Edits to a minibinder against an Spx/MgsR family protein

The target was an Spx/MgsR family RNA polymerase-binding regulatory protein from an Omnitrophica bacterium.

Target sequence: MIQFYSYKNCSTCQKTRKALLKNGADFEEICIIDNPPDKALLERILKSGTYTLKQLFNRSGQLYREMNMKEKVDKLPQAELLNILTSHGKLVKRPIVVKGDKYLVGYDERMINQLCV

Starting binder: GEEKRKEFLKFWDERYPLYEESGDEDALKYFVEETRKFLKENGIELNEDFKDFDDLFDEFEEAADRV

Predicted structure:
């Protein structure tokens, strides 16, 4: 079962949903704002080695700047940064797609196709 | 300067949510075009292709820091 963390009006989420449907994927869609990835999932994503902790943040939005996250990401311990992400779904990079031990952070059609094989 | 940097961030903050939350699959393409025009009007060339809004913002913020 694929888990698809998304935000309904998010443009990259719409592209991801379309790619998942085109591949005939069976997935559960989870609102990333209301139910962000929990700490255990974020730790698994980081342990996979594909993404840095900084890449788990939605850096484009105003909340990231309002919370001074650019400085904090470079200075705070990982545990504290993960607590921030789990407490503020708006700060989490979207979409996130999970299939077993495979993860996608952000939109990438090629990786969606590979994940669905 | 700081005043010019604030002008750049105001440009971003006024527009980014409209594009990102539009539900439009081409939103990134359109916002890249508008952002390039804004930067060009301010003497900054942005020639890269962008995978997502975060990559675009990284370059936009770097430009804002230089003014």
């Amino acid at each position: 079962m694929i888990q698809f963390y998304s935000y309904k009006n998010c443009s990259t989420c719409q592209k991801t949903r379309k790619a998942l449907l085109k591949n005939g994927a069976d997935f559960e869609e989870i609102c990333i704002i209301d139910n962000p990835p929990d700490k255990a999932l974020l730790e698994r994503i980081l342990k996979s080695g594909t993404y840095t902790l900084k890449q788990l943040f939605n850096r484009s939005g105003q909340l990231y700047r309002e919370m001074n996250m650019k400085e904090k990401v470079d200075k705070l311990p990982q545990a504290e940064l993960l607590n921030i992400l789990t407490s503020h779904g708006k700060l989490v990079k979207r979409p996130i797609v999970v299939k077993g031990d495979k993860y996608l952070v952000g939109y990438d059609e090629r990786m969606i196709n590979q994940l669905c094989v | 300067g700081e005043e010019k940097r604030k002008e750049f961030l105001k440009f971003w903050d006024e527009r980014y949510p409209l594009y990102e939350e539009s539900g439009d699959e081409d939103a990134l393409k359109y916002f890249v075009e508008e952002t390039r025009k804004f930067l060009k009007e301010n003497g900054i060339e942005l020639n890269e292709d962008f995978k997502d809004f975060d990559d675009l913002f990284d370059e936009f913020e770097e430009a804002a820091d230089r003014v």

All structures and binding outcomes here were computed predictions, and none was measured experimentally.

Round 1 made Y16D/E20F/F57I. In the binder's first helix, Y16 lay against target S60 and G61, while E20 touched C10, shared a backbone hydrogen bond with S11 and formed a salt bridge with R94. Binder F57, in the third helix, rested on target S60 and R65. The set was expected to hurt badly, and no reliable complex emerged. Losing aromatic packing and a charge pair together may have been responsible.

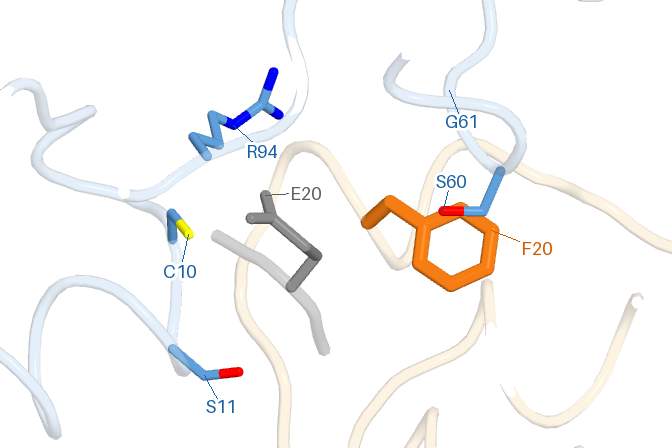
E20F beside target C10, S11, S60, G61 and R94, with the old side chain gray, the new one orange and target residues blue. The close-ups each come from a single predicted structure, whose polar contacts are dashed; the text counts only contacts that most of the models share.

Round 2 tested D24N at a binder loop residue that grazed target S11. Predicted binding was essentially unchanged, and the starting design remained the current lead. N24 hydrogen-bonded to S11 through its backbone, but neither that bond nor the loss of charge seemed to matter much.

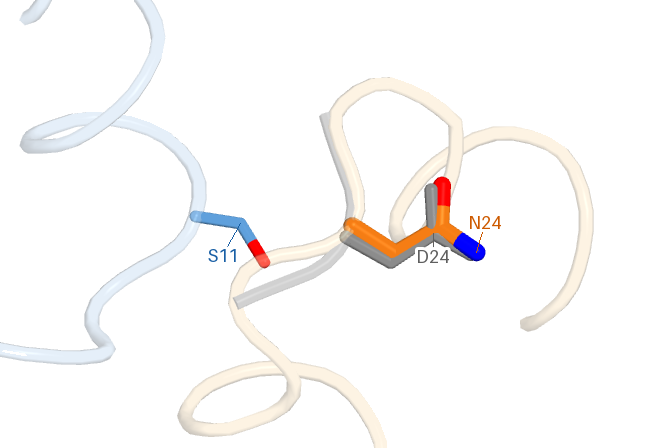
D24N beside target S11.

Round 3 combined Y16F/A27L/D58Y. Y16 covered target S60 and G61, A27 in the second helix brushed S11, and D58 in the third paired with R59. These edits were expected to hurt severely, leaving no trustworthy pose. A missing hydroxyl, crowding by leucine or the broken salt bridge could each have contributed.

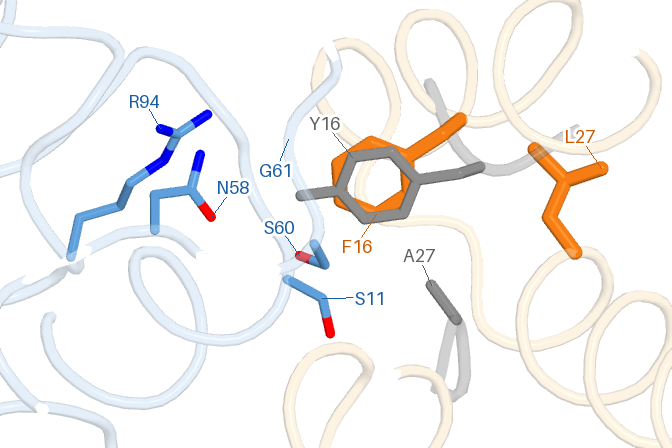
Y16F and A27L with target S11, N58, S60, G61 and R94.

In round 4, Y19S/E20T/D24P changed the end of the first helix and the following loop. Y19 and D24 only skimmed target S11, whereas E20 engaged C10, S11 and R94. The combination was expected to hurt greatly, and the binder could not be placed with confidence. Threonine cannot form the salt bridge and proline may have distorted the loop, but their effects were not separable.

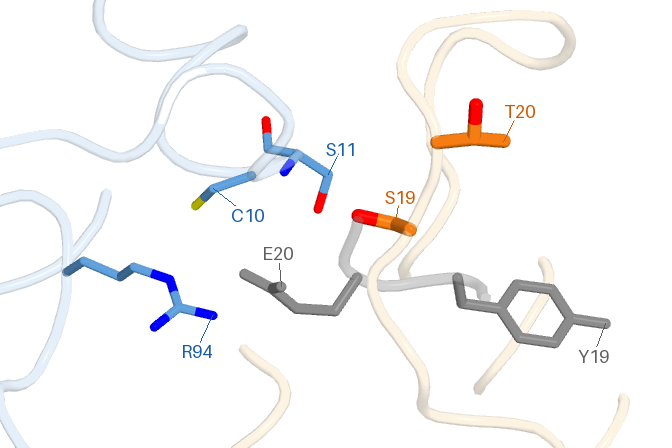
E20T and Y19S, laid onto the earlier design's pose, with target C10, S11 and R94.

Round 5 introduced E20Y alone, replacing the glutamate that met target C10, S11 and R94. It was expected to hurt. Y20 kept the C10 and S11 contacts and packed against R94, with a hydrogen bond replacing the salt bridge. Binder Y16 gained a hydrogen bond to S60 but left G61, and backbone bonds from binder G23 to N9 and F53 to S60 disappeared. A neutral ring was probably a poor substitute for a carboxylate beside arginine.

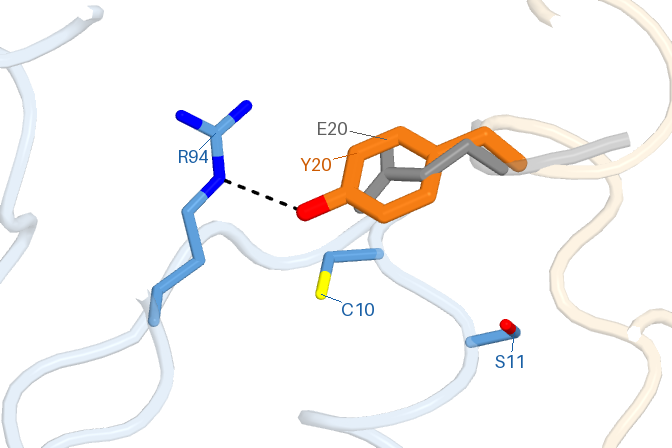
E20Y with target C10, S11 and R94.

Round 6 made F57A, removing the binder ring that rested on target S60 and R65. The edit was expected neither to help nor to hurt and was not kept. A57 still touched S60, and binder W12 now packed there too. Binder E61 switched from target K70 to R65, while binder D65 took over K70. These adjustments may have compensated for the ring.

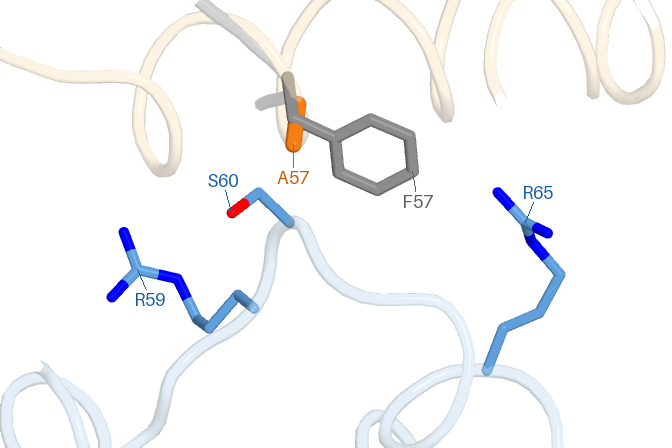
F57A with target R59, S60 and R65.

Round 7 tried E20V/S22E/E25L. Besides replacing the binder's partner for target R94, it altered loop residues S22, which lightly touched N9, and E25, which lay on K15 and paired with K18. The result was expected to hurt heavily, with no dependable binding mode. Two glutamates facing basic residues had become hydrophobic, a plausible though unproven cause.

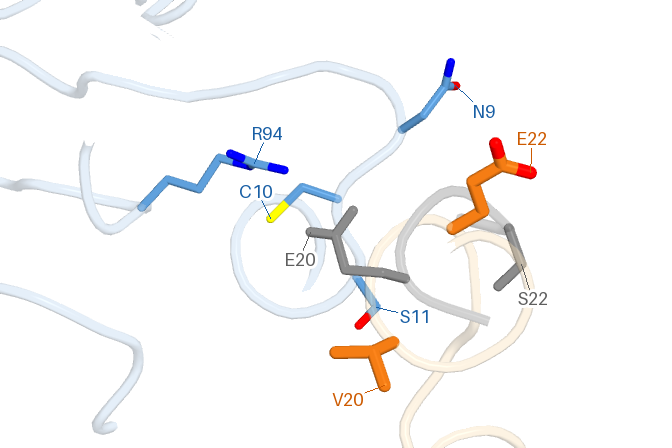
E20V and S22E with target N9, C10, S11 and R94.

In round 8, E21T changed a first-helix residue in marginal contact with target Y7 and N9. This was expected to hurt. T21 retained only a faint touch on N9. So small a contact change did not explain the result, although threonine generally suits helices less well than glutamate.

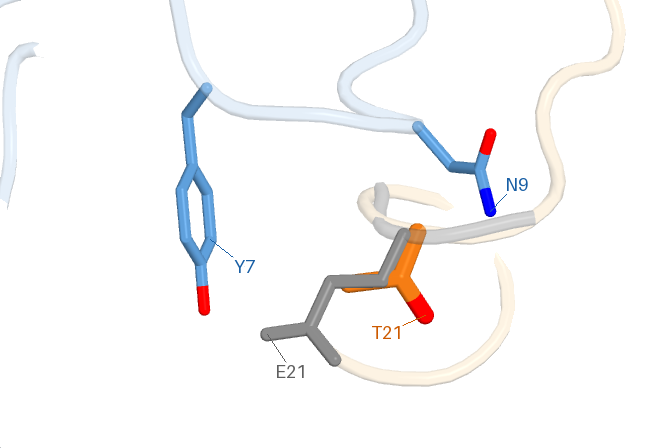
E21T with target Y7 and N9.

Round 9 joined E21R/D52T/F57A. Binder E21 bordered target Y7 and N9, loop residue D52 paired with K93, and binder F57 lay on S60 and R65. Together they were expected to hurt substantially, and no convincing pose was obtained. Since F57A alone had been neutral, suspicion fell on the other edits, which made the binder less negative against a basic surface.

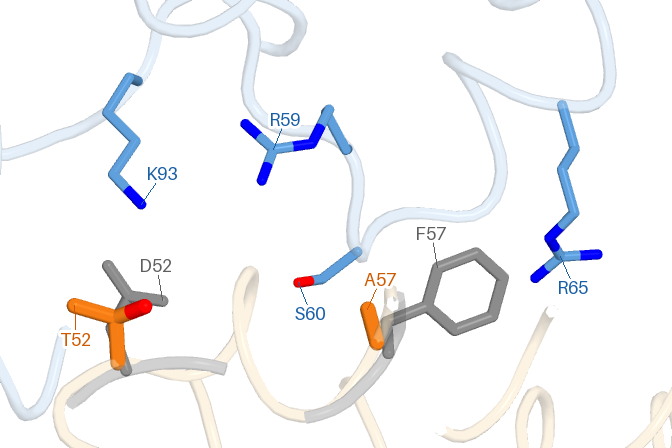
F57A and D52T, laid onto the earlier design's pose, with target R59, S60, R65 and K93.

Round 10 made G23Q/K51S/F53L. The backbones of binder G23 and F53 hydrogen-bonded to target N9 and S60, respectively, and K51 paired with target D108. The prediction was that the set would hurt. Q23 bonded to Q14 instead of N9, S51 had no lasting partner, and L53 scarcely reached S60, which also lost its bond from the binder D54 backbone. Gains elsewhere, including binder E21 packing on N9, apparently did not make up for the lost bonds.

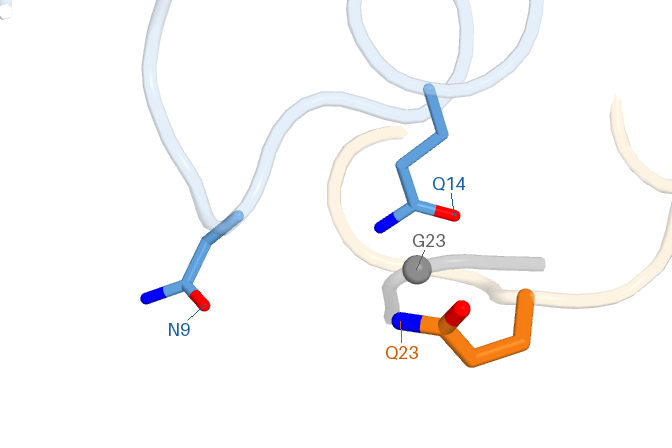
G23Q with target N9 and Q14.

Round 11 returned to the glutamate facing target C10, S11 and R94 with E20M. Methionine was expected to hurt. It preserved the C10 and S11 contacts but not the R94 salt bridge. Binder Y16 gained a hydrogen bond to S60, while the backbones of F53 and D54 lost theirs. As with tyrosine, the result suggested that this position needed its negative charge.

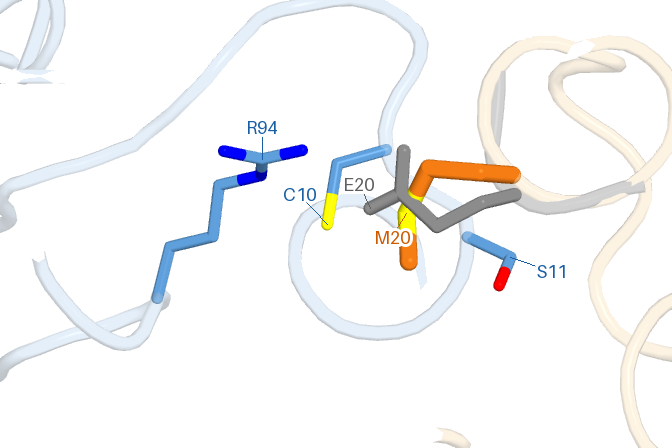
E20M with target C10, S11 and R94.

Round 12 applied W12D/K51R/D58Q. W12, in the binder's first helix, hydrogen-bonded to the backbone of target S60, while K51 and D58 paired with D108 and R59. The edits were expected to hurt considerably, and the modelled placement was unreliable. Exchanging a large ring for a short acid may have disturbed both fold and interface, and glutamine could not preserve the R59 charge pair.

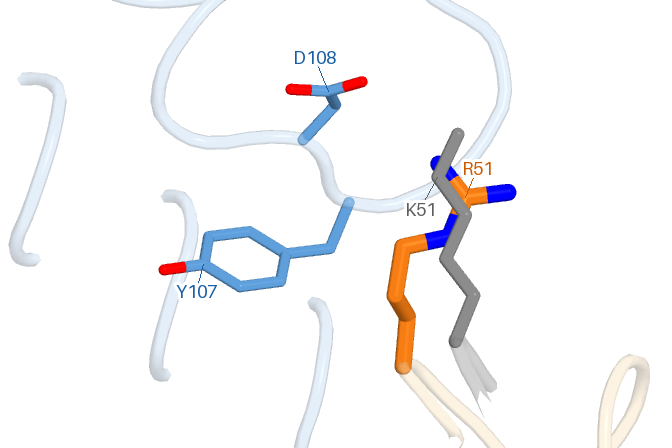
K51R with target Y107 and D108.

Round 13 examined L9M/E21V/A27V. Binder L9, in the first helix, rested on target R65, E21 skirted Y7 and N9, and A27 grazed S11. This combination was expected to hurt. M9 and V27 kept their predecessors' contacts, and V21 packed on N9. Despite new polar contacts elsewhere, binder G23 lost its bond to N9, Y16 left G61 and E25 stopped packing on K15. The branched valines may have shifted the intervening loop.

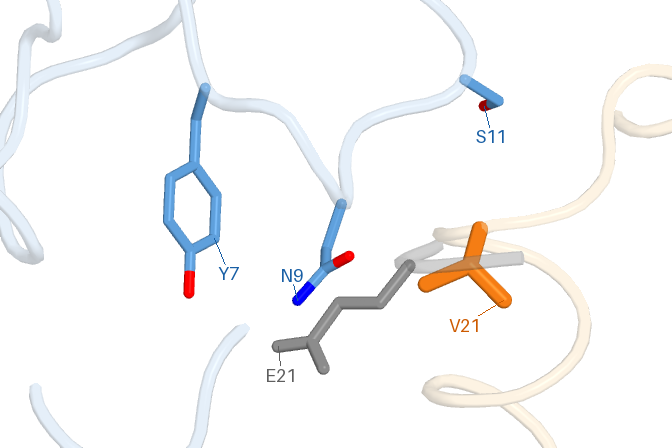
E21V with target Y7, N9 and S11.

Round 14 combined D24N/D54N/F57A. Binder D24 brushed target S11, and binder F57 lay on S60 and R65. D54, in the third helix, packed against and hydrogen-bonded to the target's R59–S60 loop and paired with K93. The set was expected to help and became the current lead. N24 still grazed S11, and A57 kept S60. N54 gave up K93 but retained the loop bonds and added one to the backbone of target F57, plausibly because an amide can donate to a carbonyl where a carboxylate cannot. The other two edits had been neutral singly, which pointed toward D54N, but it was never tested alone.

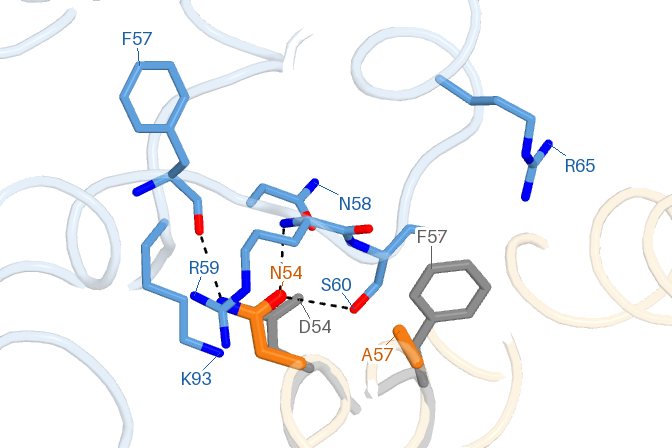
D54N and F57A with target F57, N58, R59, S60, R65 and K93.

Round 15 added L9F to the current lead, at the leucine resting on target R65. The edit was expected to help and was carried forward. F9 packed on the same arginine. An aromatic face can lie along arginine and interact with its charge, which may have suited the site better.

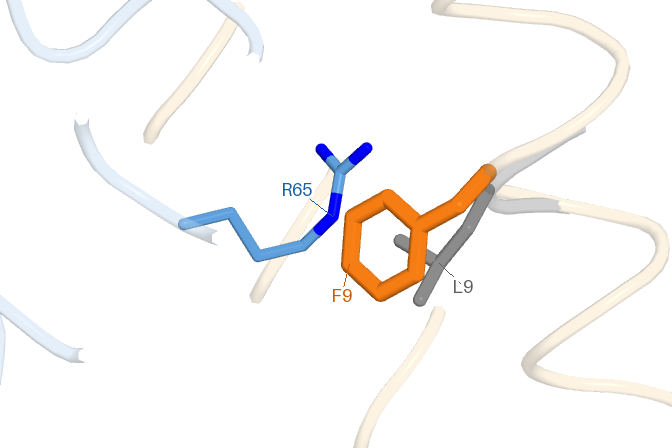
L9F beside target R65.

Round 16 made K29E/K40R/E59A in the binder's second and third helices, at positions with no persistent target contact. These edits were expected to help, and all joined the current lead. The new residues also stayed clear of the target, so contacts offered no explanation. Helix stability or overall charge may have played a part.

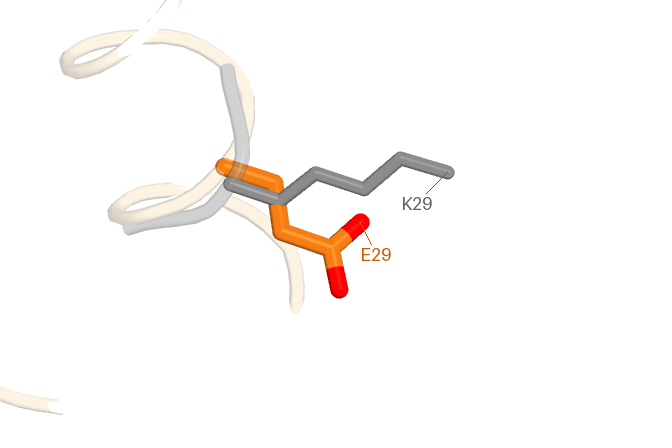
K29E, with no target residue close enough to be drawn.

Round 17 tested N24Q at the binder loop residue skimming target S11. No appreciable change in binding was expected, and N24 stayed. Q24 made a backbone hydrogen bond to S11, which again seemed to add little.

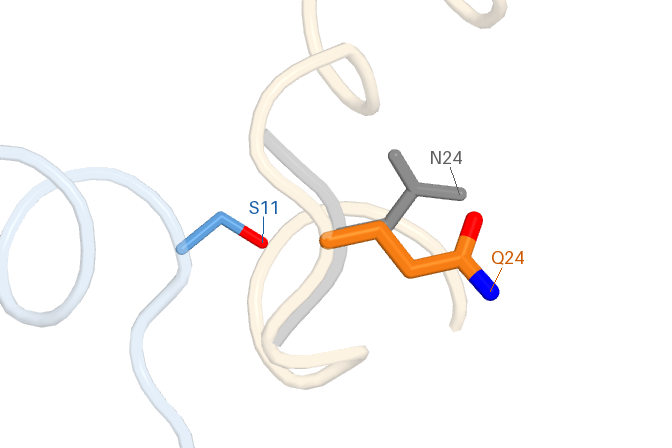
N24Q beside target S11.

The best design was that of round 16, carrying L9F/D24N/K29E/K40R/D54N/F57A/E59A. It was predicted to bind far better than the start, with a confidently modelled interface.

Final binder: GEEKRKEFFKFWDERYPLYEESGNEDALEYFVEETRKFLRENGIELNEDFKDFNDLADAFEEAADRV

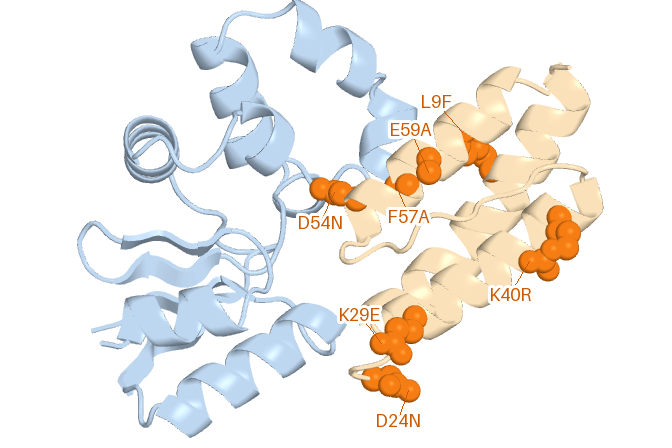
The final complex, with the target pale blue, the binder pale orange and side chains that differ from the start as orange spheres.

Overall, the predictions favored a binder that met this target's basic residues with acids and its R59–G61 loop with hydrogen bonds and close packing. The clearest preference was for glutamate at binder position 20, against target C10, S11 and R94. Binder D13, E25, D52 and D58 paired with target R65, K18, K93 and R59, though none was tested singly. The target loop was held by binder W12, Y16, the F53 backbone and N54, whose amide was part of a favored combination. Phenylalanine was preferred over leucine at binder position 9, against target R65, whereas alanine sufficed at 57 and position 24 tolerated an acid or an amide.

The predictions argued against neutral replacements for binder E20 and against threonine at 21. Less certainly, because the edits came in groups, they also disfavored replacing binder W12 or Y16, removing the acids at 25, 52 and 58, and disturbing the backbone bond between binder G23 and target N9.